Fitting a nanobody to a loop-rich site on a cysteine hydrolase

A surface made mostly of loops poses a mixed chemical problem. Exposed backbone offers hydrogen bonds, aromatic rings and prolines offer nonpolar surface, and charges of both signs lie among them. A binder has to give up bound water and suit all of these at once. Here the target is a cysteine hydrolase from a Tissierellia bacterium, and the binder is a nanobody. Every structure and binding effect below is a computational prediction, with no experimental measurement behind it.

Target sequence: MLFAIDLQNDYFDPKGKFYIPSAEGIKKRLVDRLQRAVDTGEIIAYTKNIYPEDEYRERSAEVIQWAEDIYPAFKALLRQAEKFEKIHYGIAPEEALKFRTKFEHRKADYESIEFIGVETNVCVLSNVIIVQNIFPDSGLKISPERTAASDPELHRQAINTLAGLKVEVLTHES

Starting nanobody: QVQLVESGGGLVQVGGSLRLSCVVSGSISYIRVLGWYRQAPGKRREMVADINVEGYTDYAGSVKGRFTISRDNAKKTSYLQMNNVKPEDTGVYYCRLQLHFSYWGQGTQVTVSS

Computed backbone of the complex, before any changes:
């Protein structure tokens, strides 16, 4: 399984309020990894961060709709993927139950889970830990080359923290 | 510790101009979103403008076309150029730095007089 975290305009487009400049360097690697999952029939799931009512006081509804939308380069590749919406860093208990219920019936669907997306030390880290509690026997994987964060030091620290939690750190060739 | 220090506030005549500055200092490795907010007496603090790391801007409808936000990343500074000011622009102006959470300046008073 490939679990893509917050591949949205607000983080990936330079006009996004919360644009992550280092995400530019991973866009092609994300497209290639998503395309490989589509071509091989690998299960894809993704999160979508939804902004709370308070954000509508700061930005128009049209801007928020665009900000929440999937960045165009990924949109077609996620068309058949299972969506998990969230208003905080990790998916809420209800969405975590949905995730378990959706994928628990076939060991092949959850035996290996790779996490990609943004931010490495925030939403990626949070959802890796949540999924580890849902499927404690899963081989969880993260790629430094398919994740990004605003602070490069926090990106590195998050990867190291996850390695200490038995998450496999993928190399460039994987 | 991170500190935001506003300057450039004061008295300005209707139709006049004023430039606010905000300097970010302290132990911070990355400046993401810089913004300006204002609060009139008896009102809640409202967004005026913000600017992302790439220089893209957003404005409150009430100031669009009159105010301009900018940033100098080398100086860790944001600016608010206020042109053609109106009485309703009177208030305390706050600088904001937004990451996962926000840092706020202490505010600077802007008073528009006829």
């Amino acid at each position: 399984m490939l679990f893509a975290i917050d591949l949205q305009n607000d983080y990936f487009d330079p006009k996004g309020k919360f644009y992550i400049p280092s995400a530019e360097g991973i866009k092609k690697r994300l497209v290639d990894r998503l395309q490989r999952a589509v071509d091989t029939g690998e299960i894809i799931a993704y999160t979508k961060n939804i902004y709370p009512e308070d954000e509508y006081r700061e930005r128009s509804a049209e801007v928020i709709q665009w900000a929440e939308d999937i960045y165009p380069a990924f949109k077609a590749l996620l068309r058949q993927a299972e969506k998990f919406e969230k208003i905080h860093y990790g998916i809420a208990p209800e969405e975590a139950l949905k995730f378990r219920t959706k994928f628990e019936h076939r060991k092949a669907d959850y035996e290996s889970i790779e996490f990609i997306g943004v931010e490495t030390n925030v939403c990626v880290l949070s959802n890796v830990i949540i999924v580890q509690n849902i499927f404690p026997d899963s081989g969880l994987k993260i790629s430094p080359e398919r994740t990004a964060a605003s602070d490069p030091e926090l990106h590195r620290q998050a990867i190291n923290t996850l390695a200490g939690l038995k998450v496999e750190v993928l190399t460039h060739e994987s | 510790q991170v500190q935001l220090v506003e300057s450039g506030g004061g008295l300005v005549q209707v139709g006049g101009s004023l430039r606010l500055s905000c300097v970010v200092s302290g132990s911070i490795s990355y400046i993401r979103v810089l913004g300006w907010y204002r609060q009139a007496p008896g009102k809640r603090r409202e967004m005026v403008a913000d600017i992302n790391v790439e220089g893209y801007t957003d404005y409150a409808g009430s100031v669009k076309g009159r105010f301009t936000i900018s940033r100098d990343n080398a100086k860790k500074t944001s600016y608010l150029q206020m042109n053609n000011v109106k009485p309703e622009d009177t208030g305390v102006y706050y600088c904001r730095l937004q990451l996962h959470f926000s840092y706020w300046g202490q505010g600077t008073q802007v008073t528009v007089s006829s």

Numbering is sequential along each chain rather than by an antibody scheme. The site includes a target loop from Pro14 to Ile20, further loop residues around Glu119 and Asp151, and a helix bearing Glu58. Each variant is compared with the parent sequence, meaning the best design so far. Replaced residues always belong to the binder, and the partners they contact belong to the target.

The first variant combines D50E and Y56N in CDR2, where Asp50 forms a salt bridge with Lys17 and Tyr56 rests against Pro14 and Lys15. Applied to the parent sequence, the pair is predicted to disfavor binding. Glu50 keeps the bridge but lies near the target's Glu58, while Asn56 touches Lys15 and hydrogen-bonds to the Pro14 backbone. Charge repulsion, lost ring packing or both may be responsible.

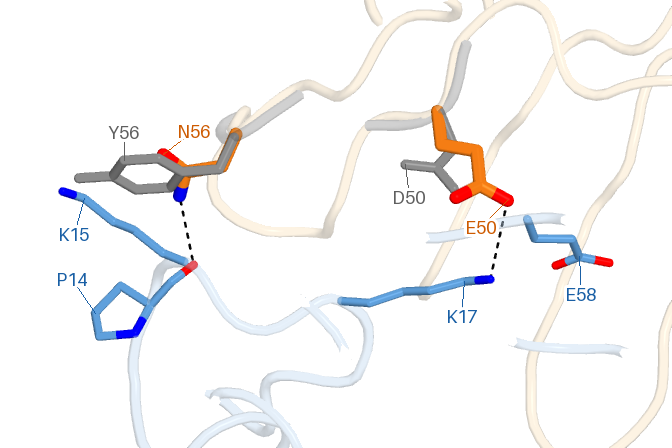
Y56N and D50E near Pro14, Lys15, Lys17 and Glu58, with old side chains gray, new ones orange and target residues blue. These views use one predicted model apiece and draw its polar contacts as dashes; the text counts only contacts that most of the models share.

Next come R32Y in CDR1 and E54Y in CDR2. Arg32 lies against Phe18, hydrogen-bonds to its backbone and pairs with Glu119; Glu54 touches Pro14 and Tyr19. With both replacements included, the binder is expected to fall far behind its parent. No reliable pose emerges, so there are no new contacts to explain the loss.

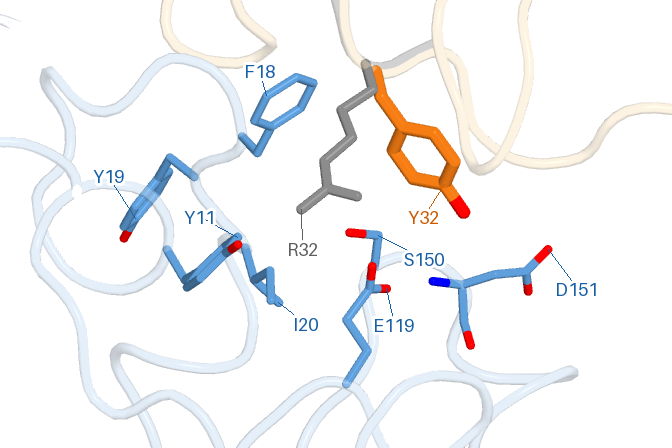
R32Y near the target's Phe18, Tyr19 and Glu119.

Y30V changes a CDR1 residue lying against Pro21 and Ser150, and H100Y a CDR3 residue touching Val122. Grafting them onto the parent improves its modelled grip, and this variant becomes the parent sequence. Val30 contacts Ser150 and Asp151. Tyr100 hydrogen-bonds to Glu119 and Asn121 while packing against Val122 and Leu154. A ring with a polar tip plausibly suits this mixed patch, although the gain belongs to the pair.

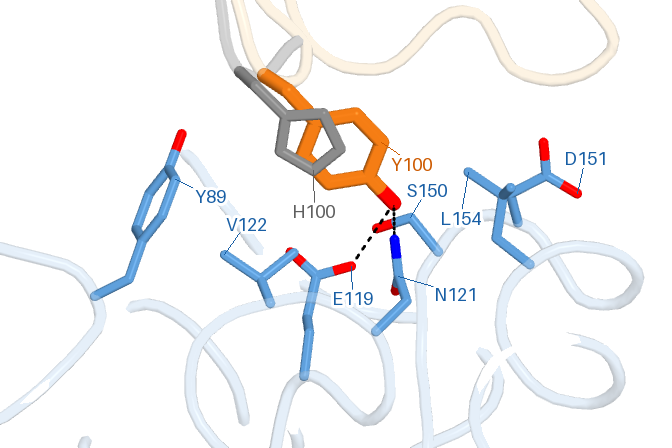
H100Y beside the target's Glu119, Asn121, Val122 and Leu154.

S29P removes a CDR1 hydroxyl bonded to Asp151, and Y100F removes the hydroxyl from the residue bonded to Glu119 and Asn121. In the calculation, this looks like a downgrade. Pro29 leans on Asp151 and Leu154; Phe100 keeps Val122 and makes a backbone hydrogen bond with Tyr89. These contacts apparently do not repay the lost polar bonds.

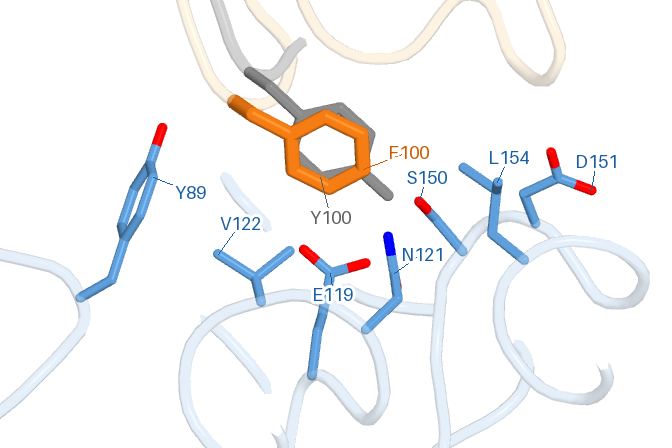
Y100F among the target's Tyr89, Glu119, Asn121 and Val122.

V53A shortens a CDR2 side chain touching Tyr19 and Pro21, while Y100W enlarges the ring beside Val122 and Leu154. The predicted interface is much worse than the parent's. Ala53 reaches only Pro21. Trp100 retains the nonpolar contacts and gains a backbone bond with Tyr89, but loses Glu119 and Asn121, suggesting that ring area is no substitute for those bonds.

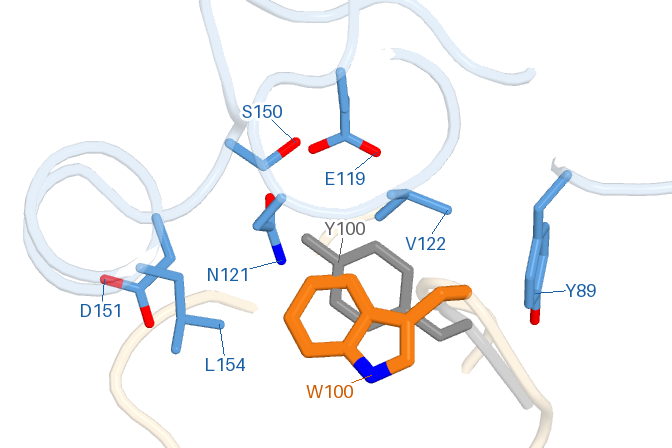
Y100W near the target's Tyr89, Glu119, Val122 and Leu154.

V33L alters a CDR1 contact with Lys17 and Phe18. It comes with R96P in CDR3, where Arg96 pairs with Glu58 but also sits near the like-charged Lys17. Together they leave a far weaker predicted binder. Leu33 keeps both partners, whereas Pro96 makes no lasting contact. The binder's Asp58 gains a bridge to Lys17, but its Tyr100 loses both hydrogen bonds. Proline may disturb CDR3 as well as removing a charge pair.

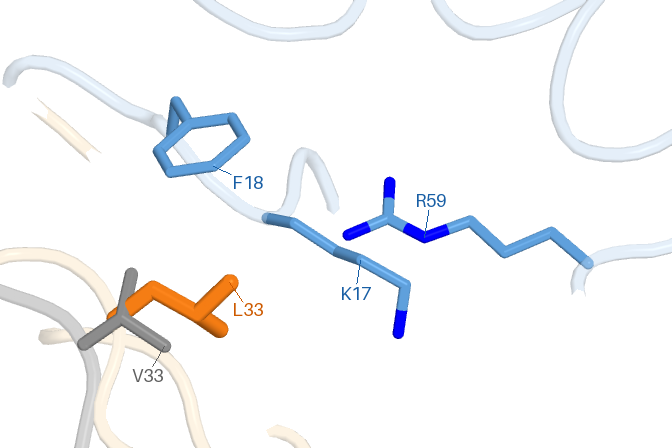
V33L beside the target's Lys17 and Phe18.

V53L lengthens the residue against Tyr19 and Pro21, and L99M changes a CDR3 residue that only grazes Ser150. The combination is computed to disfavor binding. Leu53 loses Tyr19, Met99 finds no steady partner, and the binder's Tyr100 trades its bond to Asn121 for one to Ser150. Since alanine also loses Tyr19, valine's shape may matter more than size alone.

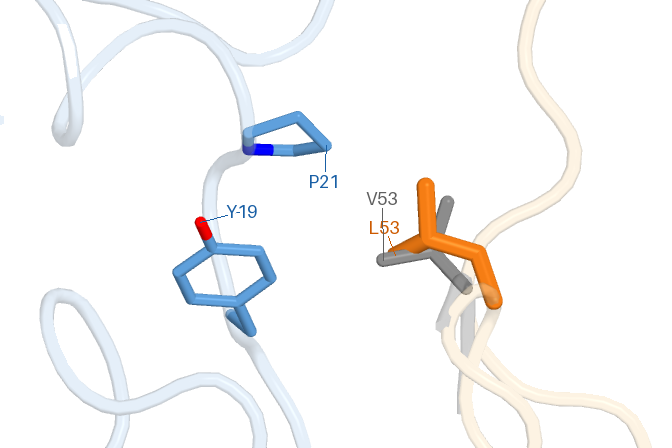
V53L beside the target's Tyr19 and Pro21.

N52H and E54A both fall in CDR2. Asn52 hydrogen-bonds to the backbone of Pro14 and Gly16 and touches Lys17, while Glu54 now contacts just Tyr19. Carrying both, the binder is expected to underperform its parent badly. Its placement is too uncertain to read contacts from, though histidine may be unable to copy the small amide's bonding geometry.

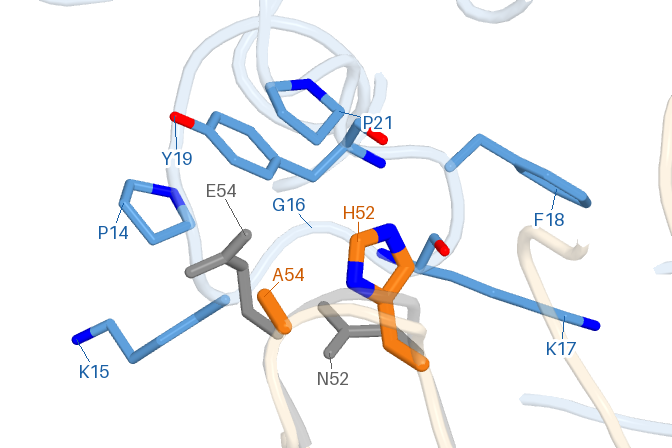
N52H and E54A laid onto the earlier design's pose, near the target's Pro14, Gly16, Lys17 and Tyr19.

V33T adds polarity against Lys17 and Phe18, and Y56N again removes the ring beside Pro14 and Lys15. Introducing them loosens the modelled grip. Thr33 and Asn56 hydrogen-bond to the backbone of Lys17 and Pro14, respectively, while the binder's Tyr100 loses its bond to Glu119. A new hydrogen bond must pay for displaced water, so it need not outweigh nonpolar packing.

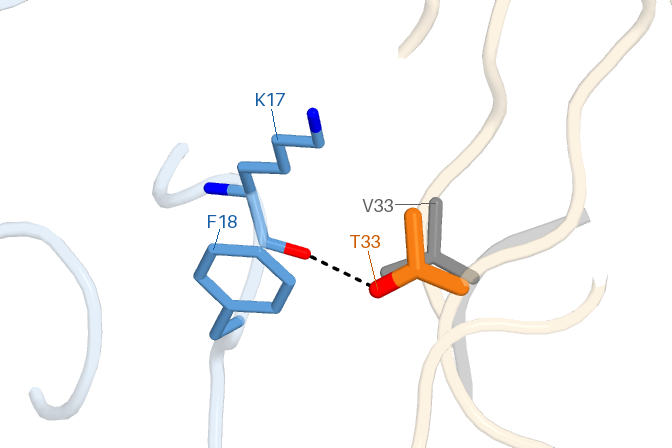
V33T next to the target's Lys17 and Phe18.

N52Y replaces the amide bonded to Pro14 and Gly16, and Y100R the tyrosine bonded to Glu119 and Asn121. Computationally, this looks like a severe downgrade. Arginine might seem a natural partner for Glu119, but no dependable pose forms, and the two effects cannot be separated.

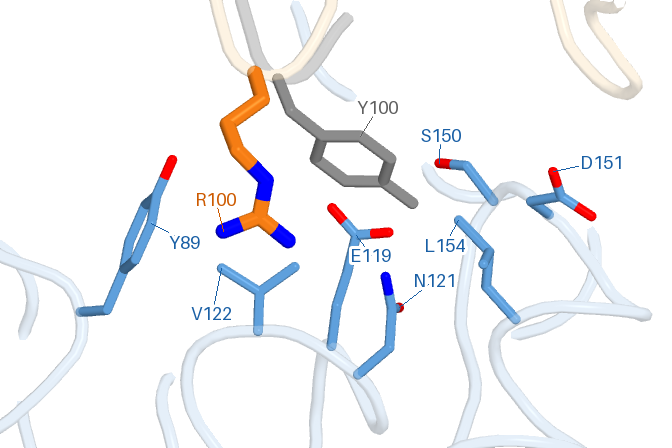
Y100R laid onto the earlier design's pose, near the target's Glu119, Asn121 and Val122.

D50I removes the charge paired with Lys17, and Y56G removes the side chain covering Pro14 and Lys15. The resulting interface is likely worse than the parent's. Ile50 still touches Lys17 but cannot balance its charge, Gly56 holds no steady contact, and the binder's Tyr100 again lets go of Glu119. Any of these losses could contribute.

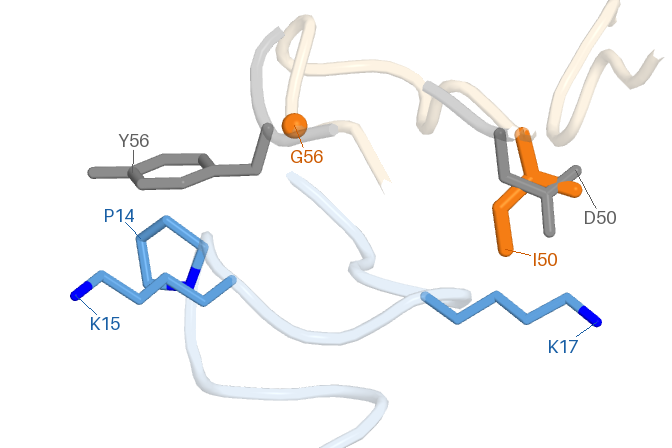
D50I and Y56G near the target's Pro14, Lys15 and Lys17.

S29D changes the serine bonded to Asp151, while Y100F revisits the residue bonded to Glu119 and Asn121. They leave the nanobody a weaker predicted binder. Asp29 brings negative charge close to Asp151, and Phe100 packs only against Tyr89. Repulsion probably compounds the loss of hydrogen bonds.

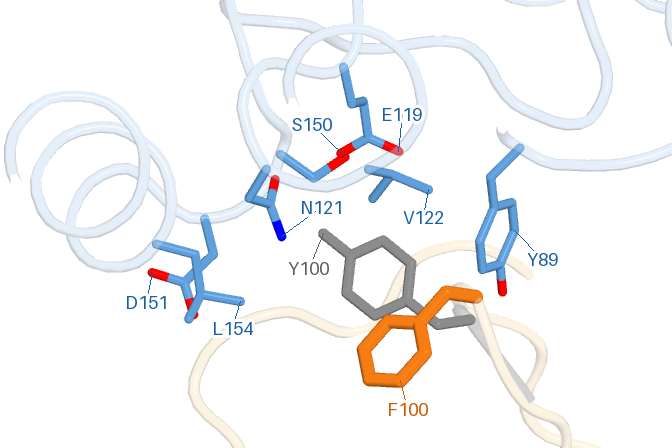
Y100F near the target's Tyr89, Glu119 and Asn121.

V30Y restores the original tyrosine beside Ser150 and Asp151, and R32G strips away the arginine engaging Phe18, Glu119 and Ser150. The pair is predicted to be roughly binding-neutral, so the parent stays. Tyr30 keeps valine's partners, while Gly32 has no stable contact. The contacts do not explain this tolerance; either Arg32 contributes less than it appears to, or Tyr30 compensates.

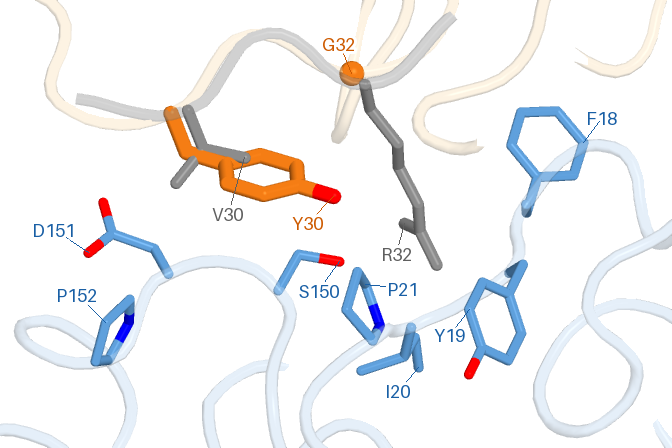
V30Y and R32G near the target's Phe18, Ser150 and Asp151.

E54V changes the glutamate touching Tyr19, and L99Q the leucine brushing Ser150. With both included, the binder is expected to outbind its parent, and both are carried forward. Val54 packs against Pro14 and Tyr19, though the binder's Tyr56 loses Pro14; Gln99 has no regular partner. A compact nonpolar group probably suits these rings better than a carboxylate, but an indirect contribution from Gln99 remains possible.

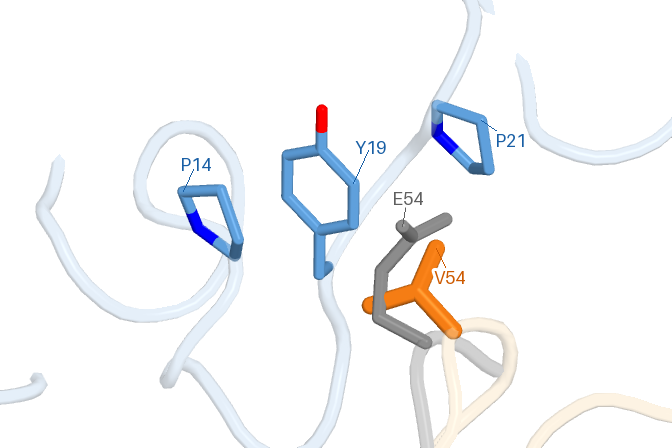
E54V beside the target's Pro14 and Tyr19.

N52I replaces the amide bonded to Pro14 and Gly16, and V54W enlarges the valine against Pro14 and Tyr19. Grafting them onto the parent greatly loosens its predicted grip. No trustworthy pose remains. Isoleucine's side chain cannot hydrogen-bond and tryptophan may crowd the loop, but neither explanation is tested alone.

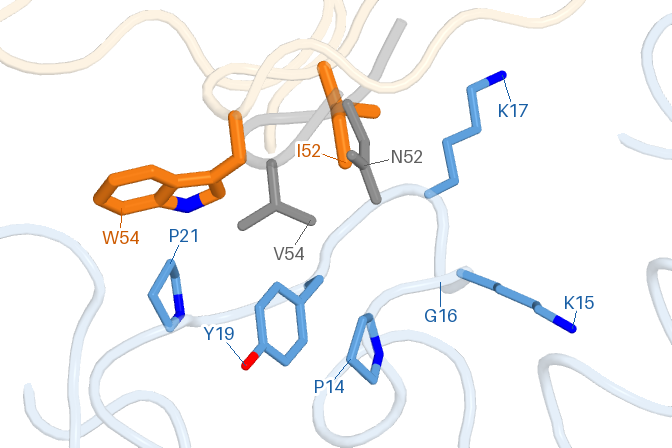
N52I and V54W near the target's Pro14, Gly16 and Tyr19.

The best design overall carries Y30V, E54V, L99Q and H100Y. It is predicted to bind far better than the starting nanobody, with a confidently modelled interface.

Final nanobody: QVQLVESGGGLVQVGGSLRLSCVVSGSISVIRVLGWYRQAPGKRREMVADINVVGYTDYAGSVKGRFTISRDNAKKTSYLQMNNVKPEDTGVYYCRLQQYFSYWGQGTQVTVSS

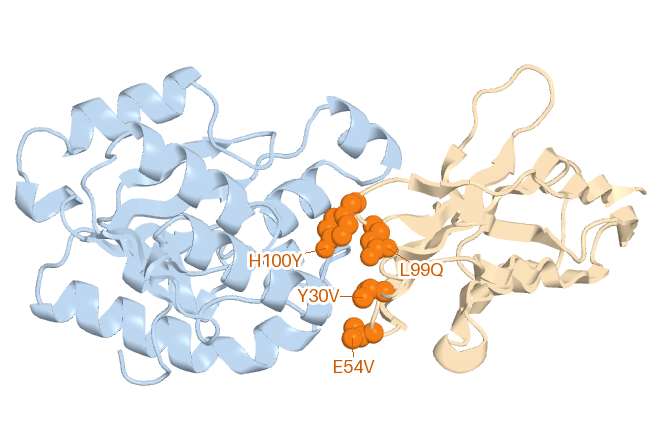
The final complex, with the target pale blue, the binder pale orange and side chains that differ from the start as orange spheres.

The predictions favor a binder that meets the target's Pro14 loop with small, well-matched groups: Asn52 for the backbone, Asp50 for Lys17, and valines at 33, 53 and 54 for the nonpolar surfaces, with Tyr56 over Lys15. Elsewhere they favor Tyr100, combining packing with bonds to Glu119 and Asn121, along with Ser29 facing Asp151 and Arg96 paired with Glu58. Binder positions 30 and 32 seem more forgiving, at least when changed together, and position 99 makes little direct contact.

The predictions argue against replacing Asn52 or putting a large aromatic at 54, since every such variant lacks a reliable pose. They also discourage proline at 96, negative charge near the target's Asp151 or Glu58, and giving up the tyrosines at 56 or 100. Because replacements always come in pairs, each single-position preference remains an inference.